# Side chain by side chain: a nanobody against an ABM domain protein

The target is an ABM domain-containing protein from Bacillota.

Target sequence: MFVRVVTFKSKEGKEERVRKLGRETLVPINKEAGSVQVYFLEPHADNDSFGVVSVWKEHETLETMKNSERYRALIQGLAPLVGSLTDTVYVSE

Starting nanobody, numbered sequentially rather than by an antibody scheme: EVQLVESGGGLVQPGRSLTLSCAASGFTFDFGYTGWYRQAPGKQRELVAAIFGTLKFYADSVKGRFTISRDNAKNSIYLQMNSLRPEDTALYYCARYDDDKDDDDELYWGQGTQVTVSS

Predicted structure:
């Protein structure tokens, strides 16, 4: 299994737009692309990051989603709202 | 005063390499979005490559030939351009989103650096 962990720090005052984009767009695009499990992560404290955790059976399915025009457009919509983003892929049994 | 200054452009032969630099002054690059864009004569400005935290994007036309990177110690974003072709001839800009304020989704642009690939 491949586990992708994406975290992103909202700019001040943009939290609700980030939350809406996360729940309404980021989560569905992963599910529709074939992710086995998707979690939207809310910050615990005000200065913490948001995130998306997604689980994939095959790495190529994840890479196909990341190269799609829909994903690129979604990331372009996120870019003005957040000050940082980290994307890491893990291997899990 | 916030500025983006592109450099590293020039005239080169096909098949050669160039490294473009985007240096920031008045602010520090972080893990936010920075993009390299280009505009050829008579064409619209297009995204070439972008870096957003650890996430990197490339236009299909440059994938495998161009590499974007960030060096936080030098407060700079780089575009390494290998195997250059005549169709890569363009004015190259770096751009980022303004951190100051507003729900304005406008990119902040540098002045550009010219890349010309010709025999």
């Amino acid at each position: 299994m491949f586990v992708r962990v994406v975290t992103f720090k909202s700019k001040e005052g943009k939290e609700e737009r980030v939350r809406k984009l996360g729940r309404e767009t980021l989560v569905p695009i992963n599910k529709e692309a074939g992710s086995v499990q998707v979690y939207f992560l809310e910050p615990h404290a005000d200065n913490d990051s948001f995130g998306v955790v997604s689980v994939w059976k095959e790495h190529e399915t994840l890479e196909t989603m990341k190269n799609s025009e829909r994903y690129r457009a979604l990331i372009q919509g996120l870019a003005p709202l957040v000050g940082s983003l980290t994307d890491t892929v893990y291997v899990s049994e | 005063e916030v500025q983006l200054v592109e450099s590293g452009g020039g005239l080169v032969q096909p098949g050669r390499s160039l490294t473009l630099s985007c240096a920031a002054s008045g602010f520090t690059f972080d893990f936010g979005y920075t993009g390299w864009y280009r505009q050829a004569p008579g064409k619209q400005r297009e995204l070439v490559a972008a870096i957003f935290g650890t996430l990197k994007f490339y236009a299909d036309s440059v994938k495998g030939r161009f590499t974007i990177s960030r060096d936080n110690a030098k407060n700079s974003i780089y575009l390494q351009m290998n195997s250059l072709r005549p169709e890569d001839t363009a004015l190259y800009y770096c751009a980022r989103y303004d951190d100051d304020k507003d729900d304005d989704d406008e990119l902040y642009w540098g002045q550009g650096t010219q890349v010309t690939v010709s025999s």

All structures and effects on binding here are a model's predictions, not measurements.

Following the substitution of glutamate for the binder's Tyr33, the complex shows greatly impaired predicted binding. The tyrosine, in CDR1, rests against the target's Gln76 and Ala79 and hydrogen-bonds to Gln76. With glutamate, the model cannot place the nanobody reliably. A charged group is probably a poor stand-in for a ring lying on a helix. The starting design remains the current lead.

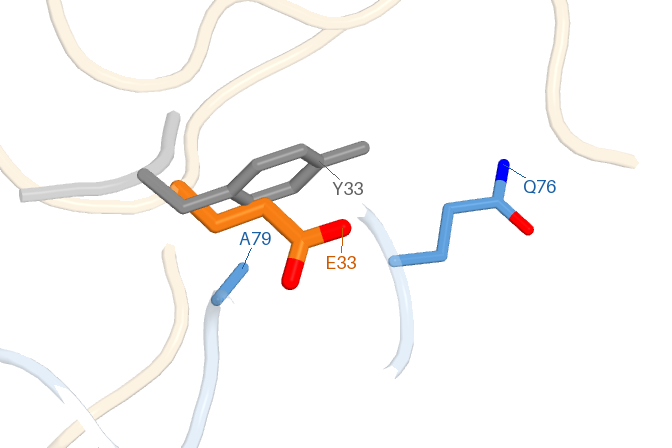
Glutamate (orange) in place of the binder's Tyr33 (gray), with target residues Gln76 and Ala79 in blue. Each close-up shows one of several predicted models, with close polar atoms joined by dashes; a bond that most other predictions lack is treated as absent in the text.

Tyrosine in place of Phe52, in CDR2, has an unfavorable predicted effect on binding. The phenylalanine sits among the target's Ile75, Leu78, Ala79, Val82 and Leu85, while the variant has no dependable modelled position. Tyrosine adds only a hydroxyl, but burying that group among nonpolar side chains is likely to be costly.

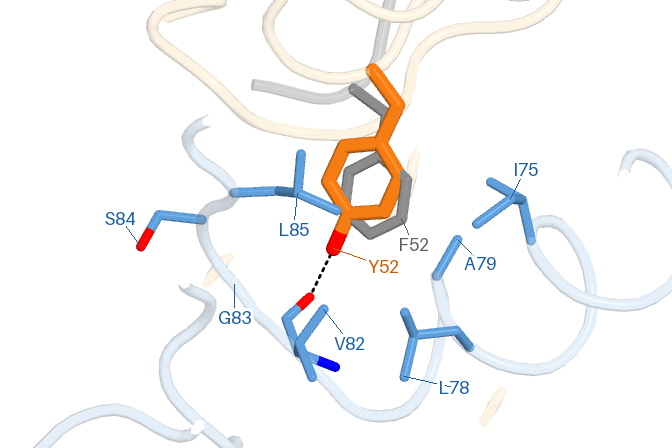
Tyrosine in place of Phe52, with target Ile75, Leu78, Ala79, Val82 and Leu85.

When glutamate replaces Asp105 in CDR3, predicted binding improves. Aspartate forms a salt bridge with the target's Arg17. Glutamate keeps it, adds another to Lys14, and lies against Lys14 and Pro80, presumably thanks to its extra carbon of reach. The backbone of the binder's Asp104 also gains a hydrogen bond to target Lys11. This variant becomes the current lead.

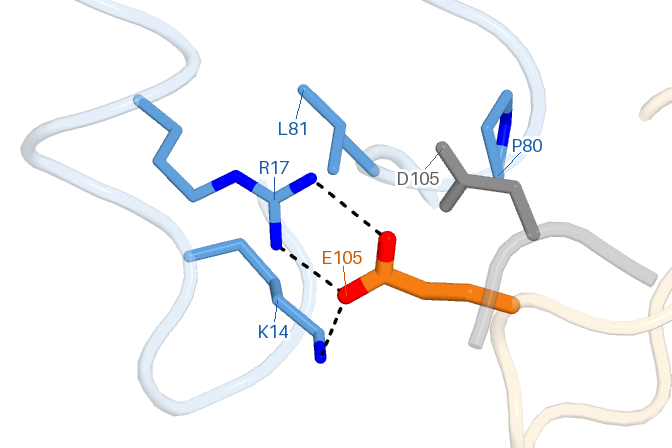
Glutamate in place of Asp105, with target Lys14, Arg17 and Pro80.

With methionine in place of Leu55, in CDR2, the complex shows weaker predicted binding. Both side chains touch the target's Ile75 and Leu85, but methionine trades Asp87 for Tyr71. CDR3 gains contacts, including a salt bridge to target Glu12, while the binder's Tyr33 loses target Gln76 and its Phe57 loses target Tyr71. Those losses may outweigh the gains, and leucine stays.

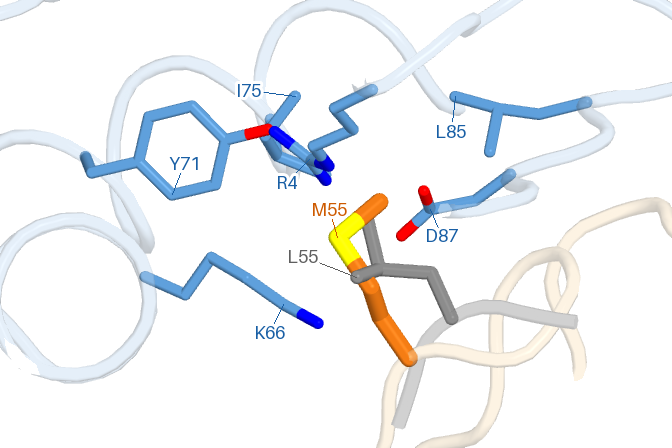
Methionine in place of Leu55, with target Tyr71, Ile75, Leu85 and Asp87.

Aspartate in place of Phe31, in CDR1, has essentially no computed effect on binding. Either residue touches the target's Ser84. A backbone hydrogen bond to target Leu85 disappears, and the binder's Phe52 picks up contact with Ser84. The ring at position 31 seems to contribute little, but the substitution offers no advantage and is not kept.

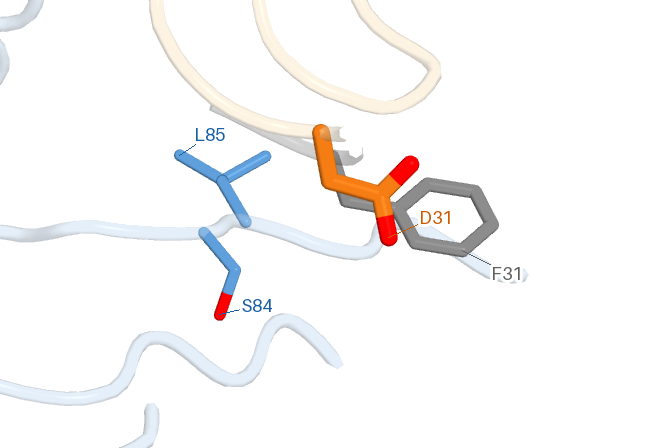
Aspartate in place of Phe31, with target Ser84 and Leu85.

When isoleucine takes the place of Phe57 in CDR2, modelled binding improves. The smaller side chain gives up the target's Tyr71 but holds on to Arg72 and Ile75. In the nanobody's framework, Leu47 now meets target Gln76, and Lys63 hydrogen-bonds to the backbone of target Asn67. CDR1, meanwhile, loses its hydrogen bonds to target Gly83 and Gln76. Less bulk may let the nanobody settle differently against the helix. Ile57 joins Glu105 in the current lead.

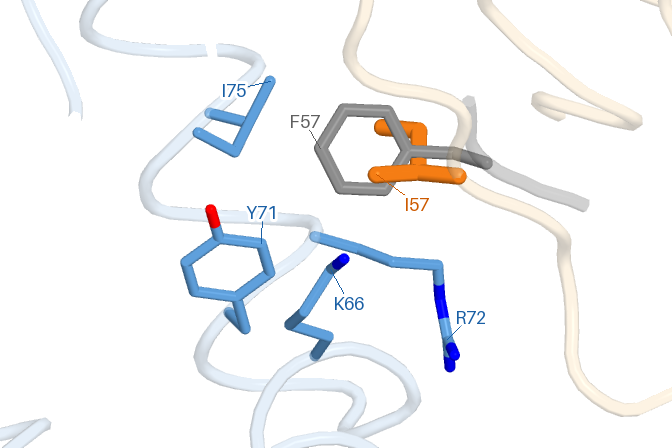
Isoleucine in place of Phe57, with target Tyr71, Arg72 and Ile75.

Following the substitution of glutamate for Asp99 in CDR3, predicted binding is about the same. Aspartate makes a salt bridge with the target's Lys11, whereas glutamate simply rests against that lysine. Extra length apparently buys nothing here, and the current lead keeps Asp99.

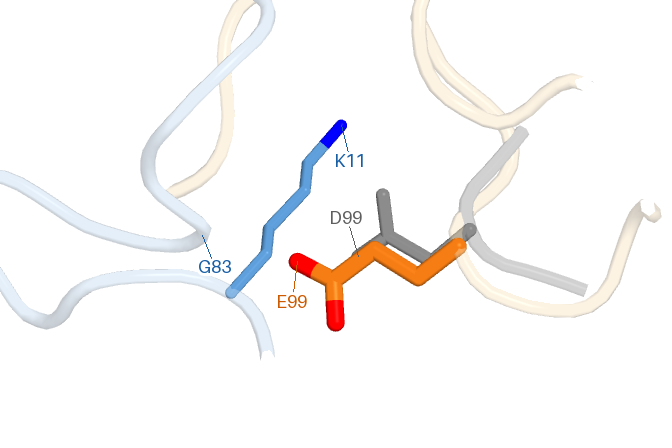
Glutamate in place of Asp99, with target Lys11 and Gly83.

The predicted effect of tryptophan in place of the binder's Glu105 is strongly unfavorable. The large ring finds contacts with the target's Arg17, Pro80 and Leu81, but the salt bridges to Lys14 and Arg17 are gone. Beside these basic residues, a negative charge appears to be worth much more than added nonpolar surface.

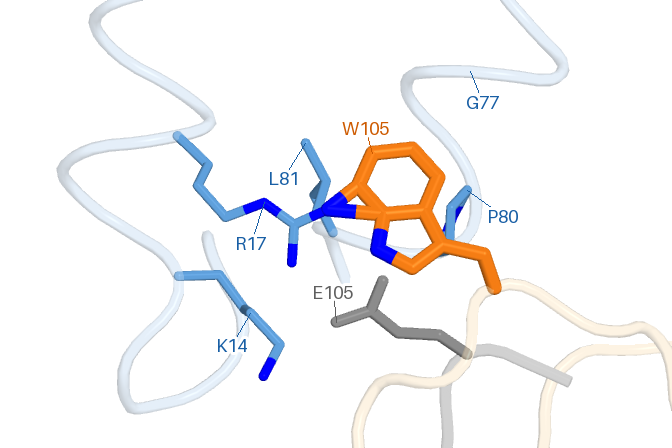
Tryptophan in place of Glu105, with target Lys14, Arg17, Pro80 and Leu81.

When isoleucine replaces Leu55 in the current lead, predicted binding holds steady. It touches the same target residues, Tyr71, Ile75 and Leu85, and reaches Asp87 as well. This patch seems to accept either branched isomer, so leucine remains.

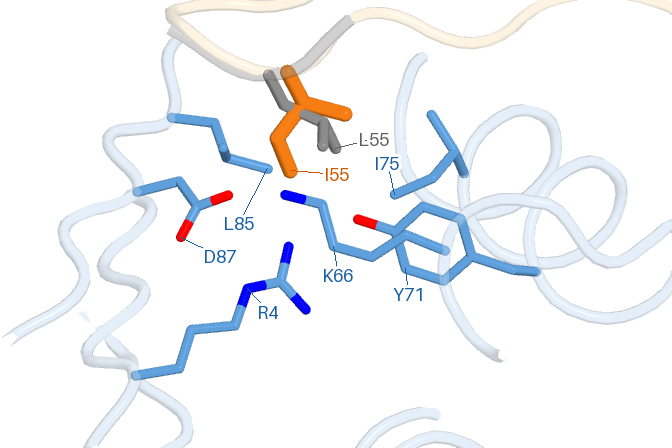
Isoleucine in place of Leu55, with target Tyr71, Ile75, Leu85 and Asp87.

With aspartate in place of Tyr58, in CDR2, the complex shows little change in computed binding. This position hydrogen-bonds to the target's Arg72 through its backbone, which probably explains why such a different side chain is tolerated. The bond from binder Lys63 to target Asn67 is lost at no apparent cost. The substitution is not carried forward.

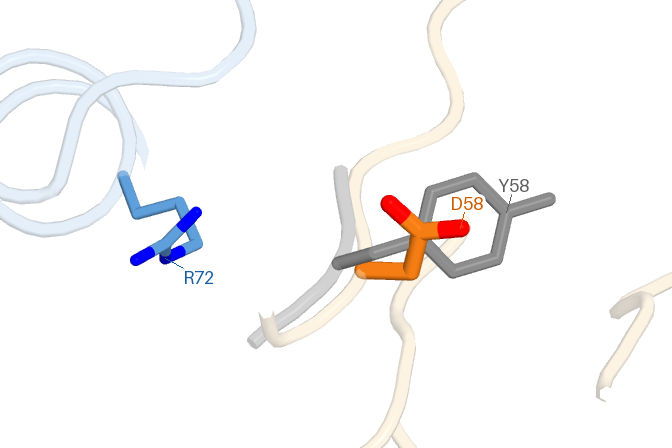
Aspartate in place of Tyr58, with target Arg72.

Lysine in place of the binder's Ile57 has a severely unfavorable effect on predicted binding. Isoleucine lies against the target's Arg72 and Ile75, and with lysine the model finds no convincing arrangement of the complex. A plausible reason is that lysine brings a positive charge close to the arginine while covering Ile75 less well.

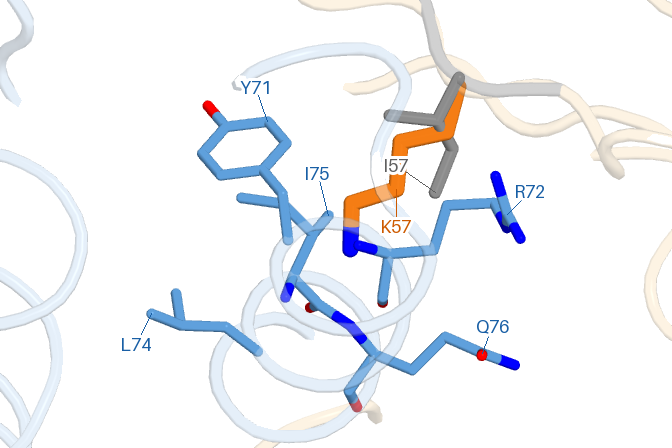
Lysine in place of Ile57, overlaid on the earlier design's pose, with target Tyr71, Arg72 and Ile75.

When leucine is introduced in place of the binder's Phe52, predicted binding improves. Leucine lets go of the target's Ala79 but retains Val82, Ser84 and Leu85. Backbone-to-backbone hydrogen bonds also return, from binder Gly32 to target Gly83 and from binder Thr54 to target Leu85, although those to target Asn67 and Lys11 drop away. A smaller side chain that is still hydrophobic may let the loops line up better with the target's strand. The current lead now carries Leu52, Ile57 and Glu105.

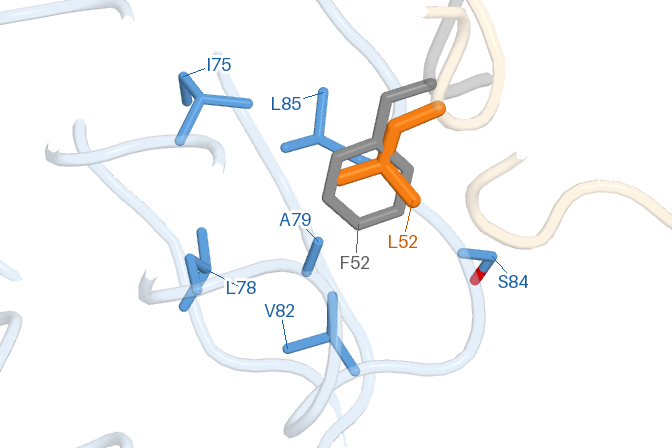
Leucine in place of Phe52, with target Ala79, Val82, Ser84 and Leu85.

Following the substitution of glutamine for the binder's Tyr33, predicted binding is far weaker. In the current lead the tyrosine touches only the target's Ala79, yet replacing it leaves the docking uncertain. Since neutral glutamine fares badly just as glutamate does, the missing ring is a likelier explanation than charge alone.

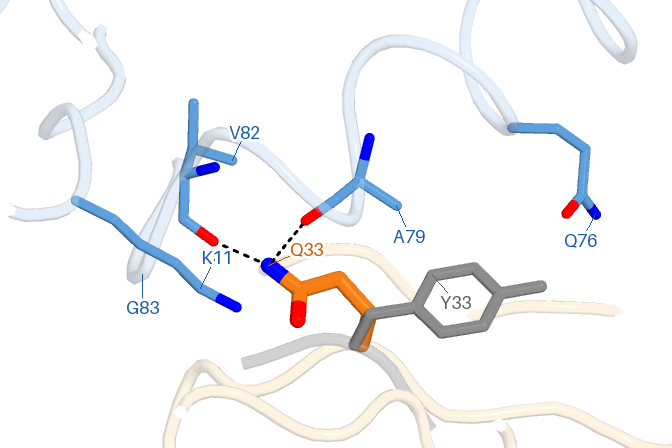
Glutamine in place of Tyr33, with target Gln76 and Ala79.

The computed effect of glutamate in place of the binder's Ile57 is strongly unfavorable. An acid might be expected to pair with the target's Arg72, but it loses that contact and keeps only Ile75. The binder's Leu55 also slips off target Tyr71. With both charges poorly tolerated, position 57 appears to need nonpolar packing.

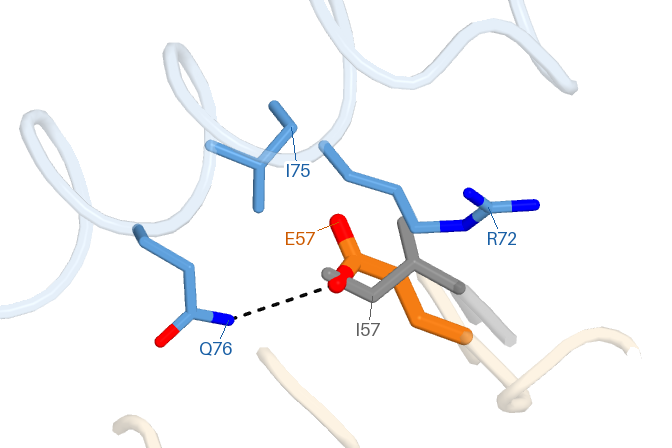
Glutamate in place of Ile57, with target Arg72, Ile75 and Gln76.

When proline replaces Leu55 in the current lead, modelled binding declines sharply. Of the target's Tyr71, Ile75 and Leu85, proline reaches only Leu85, and the binder's neighboring Thr54 loses its hydrogen bond to the backbone of target Asp87. Other CDR2 residues pick up Tyr71 and Ile75, evidently without making up the difference. Proline is probably too short, and its rigid ring may distort the loop.

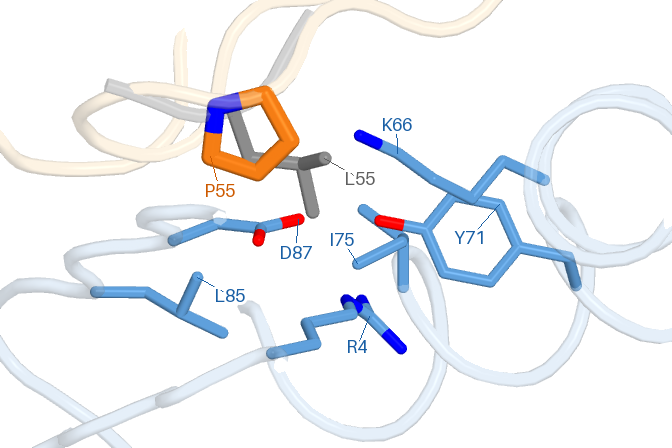
Proline in place of Leu55, with target Tyr71, Ile75, Leu85 and Asp87.

With valine in place of Tyr97, in CDR3, the complex shows impaired predicted binding. Valine still touches the target's Ala79 and Pro80, so the cost may lie further along the loop. There, binder Asp99 no longer rests against target Lys11, and Glu105 loses its salt bridge to target Lys14. The tyrosine may help hold CDR3 in position.

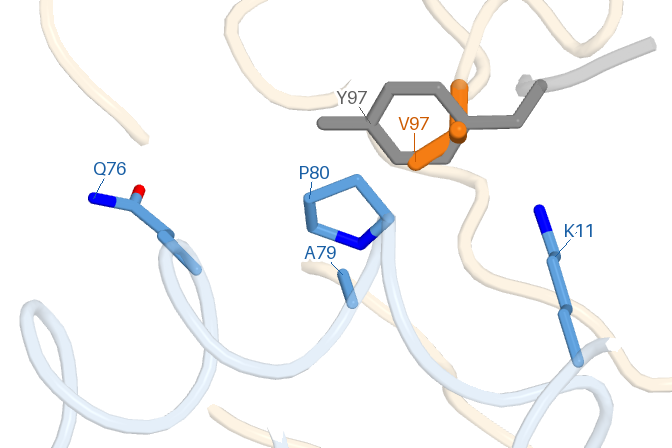
Valine in place of Tyr97, with target Lys11, Ala79 and Pro80.

Isoleucine in place of the same Tyr97 has a very unfavorable predicted effect. It keeps the target's Pro80 but loses Ala79, and CDR3 again sits less closely against target Lys11 and Lys14. Hydrophobicity alone does not seem to replace the ring. The contacts do not fully explain why the drop is larger than with valine.

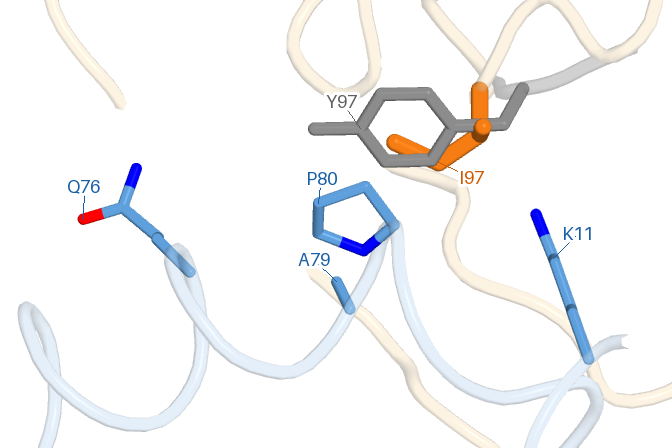
Isoleucine in place of Tyr97, with target Lys11, Ala79 and Pro80.

When serine replaces the binder's Leu52, predicted binding falls steeply. Leucine covers the target's Val82, Ser84 and Leu85, whereas the serine variant cannot be docked with any certainty. Serine is probably too small and polar for this patch. Together with the tyrosine trial, this suggests that position 52 needs a purely hydrophobic side chain.

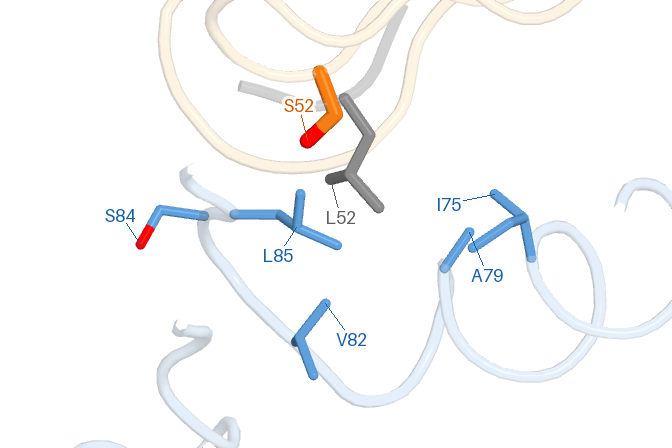
Serine in place of Leu52, overlaid on the earlier design's pose, with target Val82, Ser84 and Leu85.

Following the substitution of alanine for the binder's Tyr97, the complex shows much weaker predicted binding. Where tyrosine lies on the target's Ala79 and Pro80, alanine makes no consistent contact. Binder Glu105 also loses target Lys14, and Asp99 packs less closely on target Lys11. All three smaller replacements disturb these same neighbors, which supports a role for the ring in bracing the loop. Tyr97 stays.

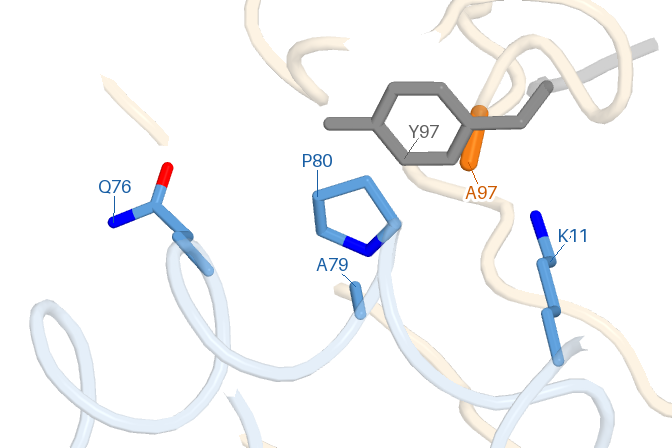
Alanine in place of Tyr97, with target Lys11, Ala79 and Pro80.

The best design in the series has leucine in place of Phe52, isoleucine in place of Phe57 and glutamate in place of Asp105. It is predicted to bind far better than the starting nanobody, and its interface is modelled with confidence.

Final sequence: EVQLVESGGGLVQPGRSLTLSCAASGFTFDFGYTGWYRQAPGKQRELVAAILGTLKIYADSVKGRFTISRDNAKNSIYLQMNSLRPEDTALYYCARYDDDKDDDEELYWGQGTQVTVSS

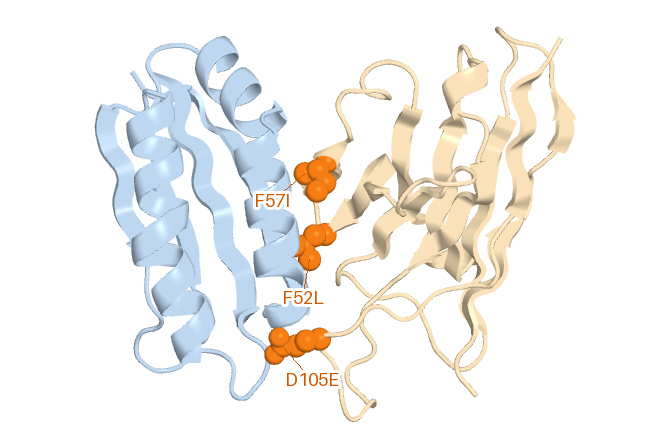
The final complex, with the target in pale blue, the binder in pale orange, and the binder's Leu52, Ile57 and Glu105 side chains as orange spheres.

For this target, the predictions favor medium-sized, branched hydrophobic side chains in CDR2: leucine at 52, leucine or isoleucine at 55, and isoleucine at 57. These cover the surface running from the target's helix at Tyr71 and Ile75 to its strand at Leu85, while the binder's Gly32 and Thr54 pair with the strand's backbone. They also favor tyrosines at binder positions 33 and 97, over the target's Ala79 and Pro80, and a glutamate at 105 long enough to reach both Lys14 and Arg17 on the target.

Binder positions 31 and 58 tolerate aspartate, and 99 accepts either acid. The substitutions to avoid, as modelled, are hydroxyl-bearing side chains at 52, methionine or proline at 55, either charge at 57, smaller nonaromatic residues at 33 or 97, and a bulky neutral ring in place of the acid at 105.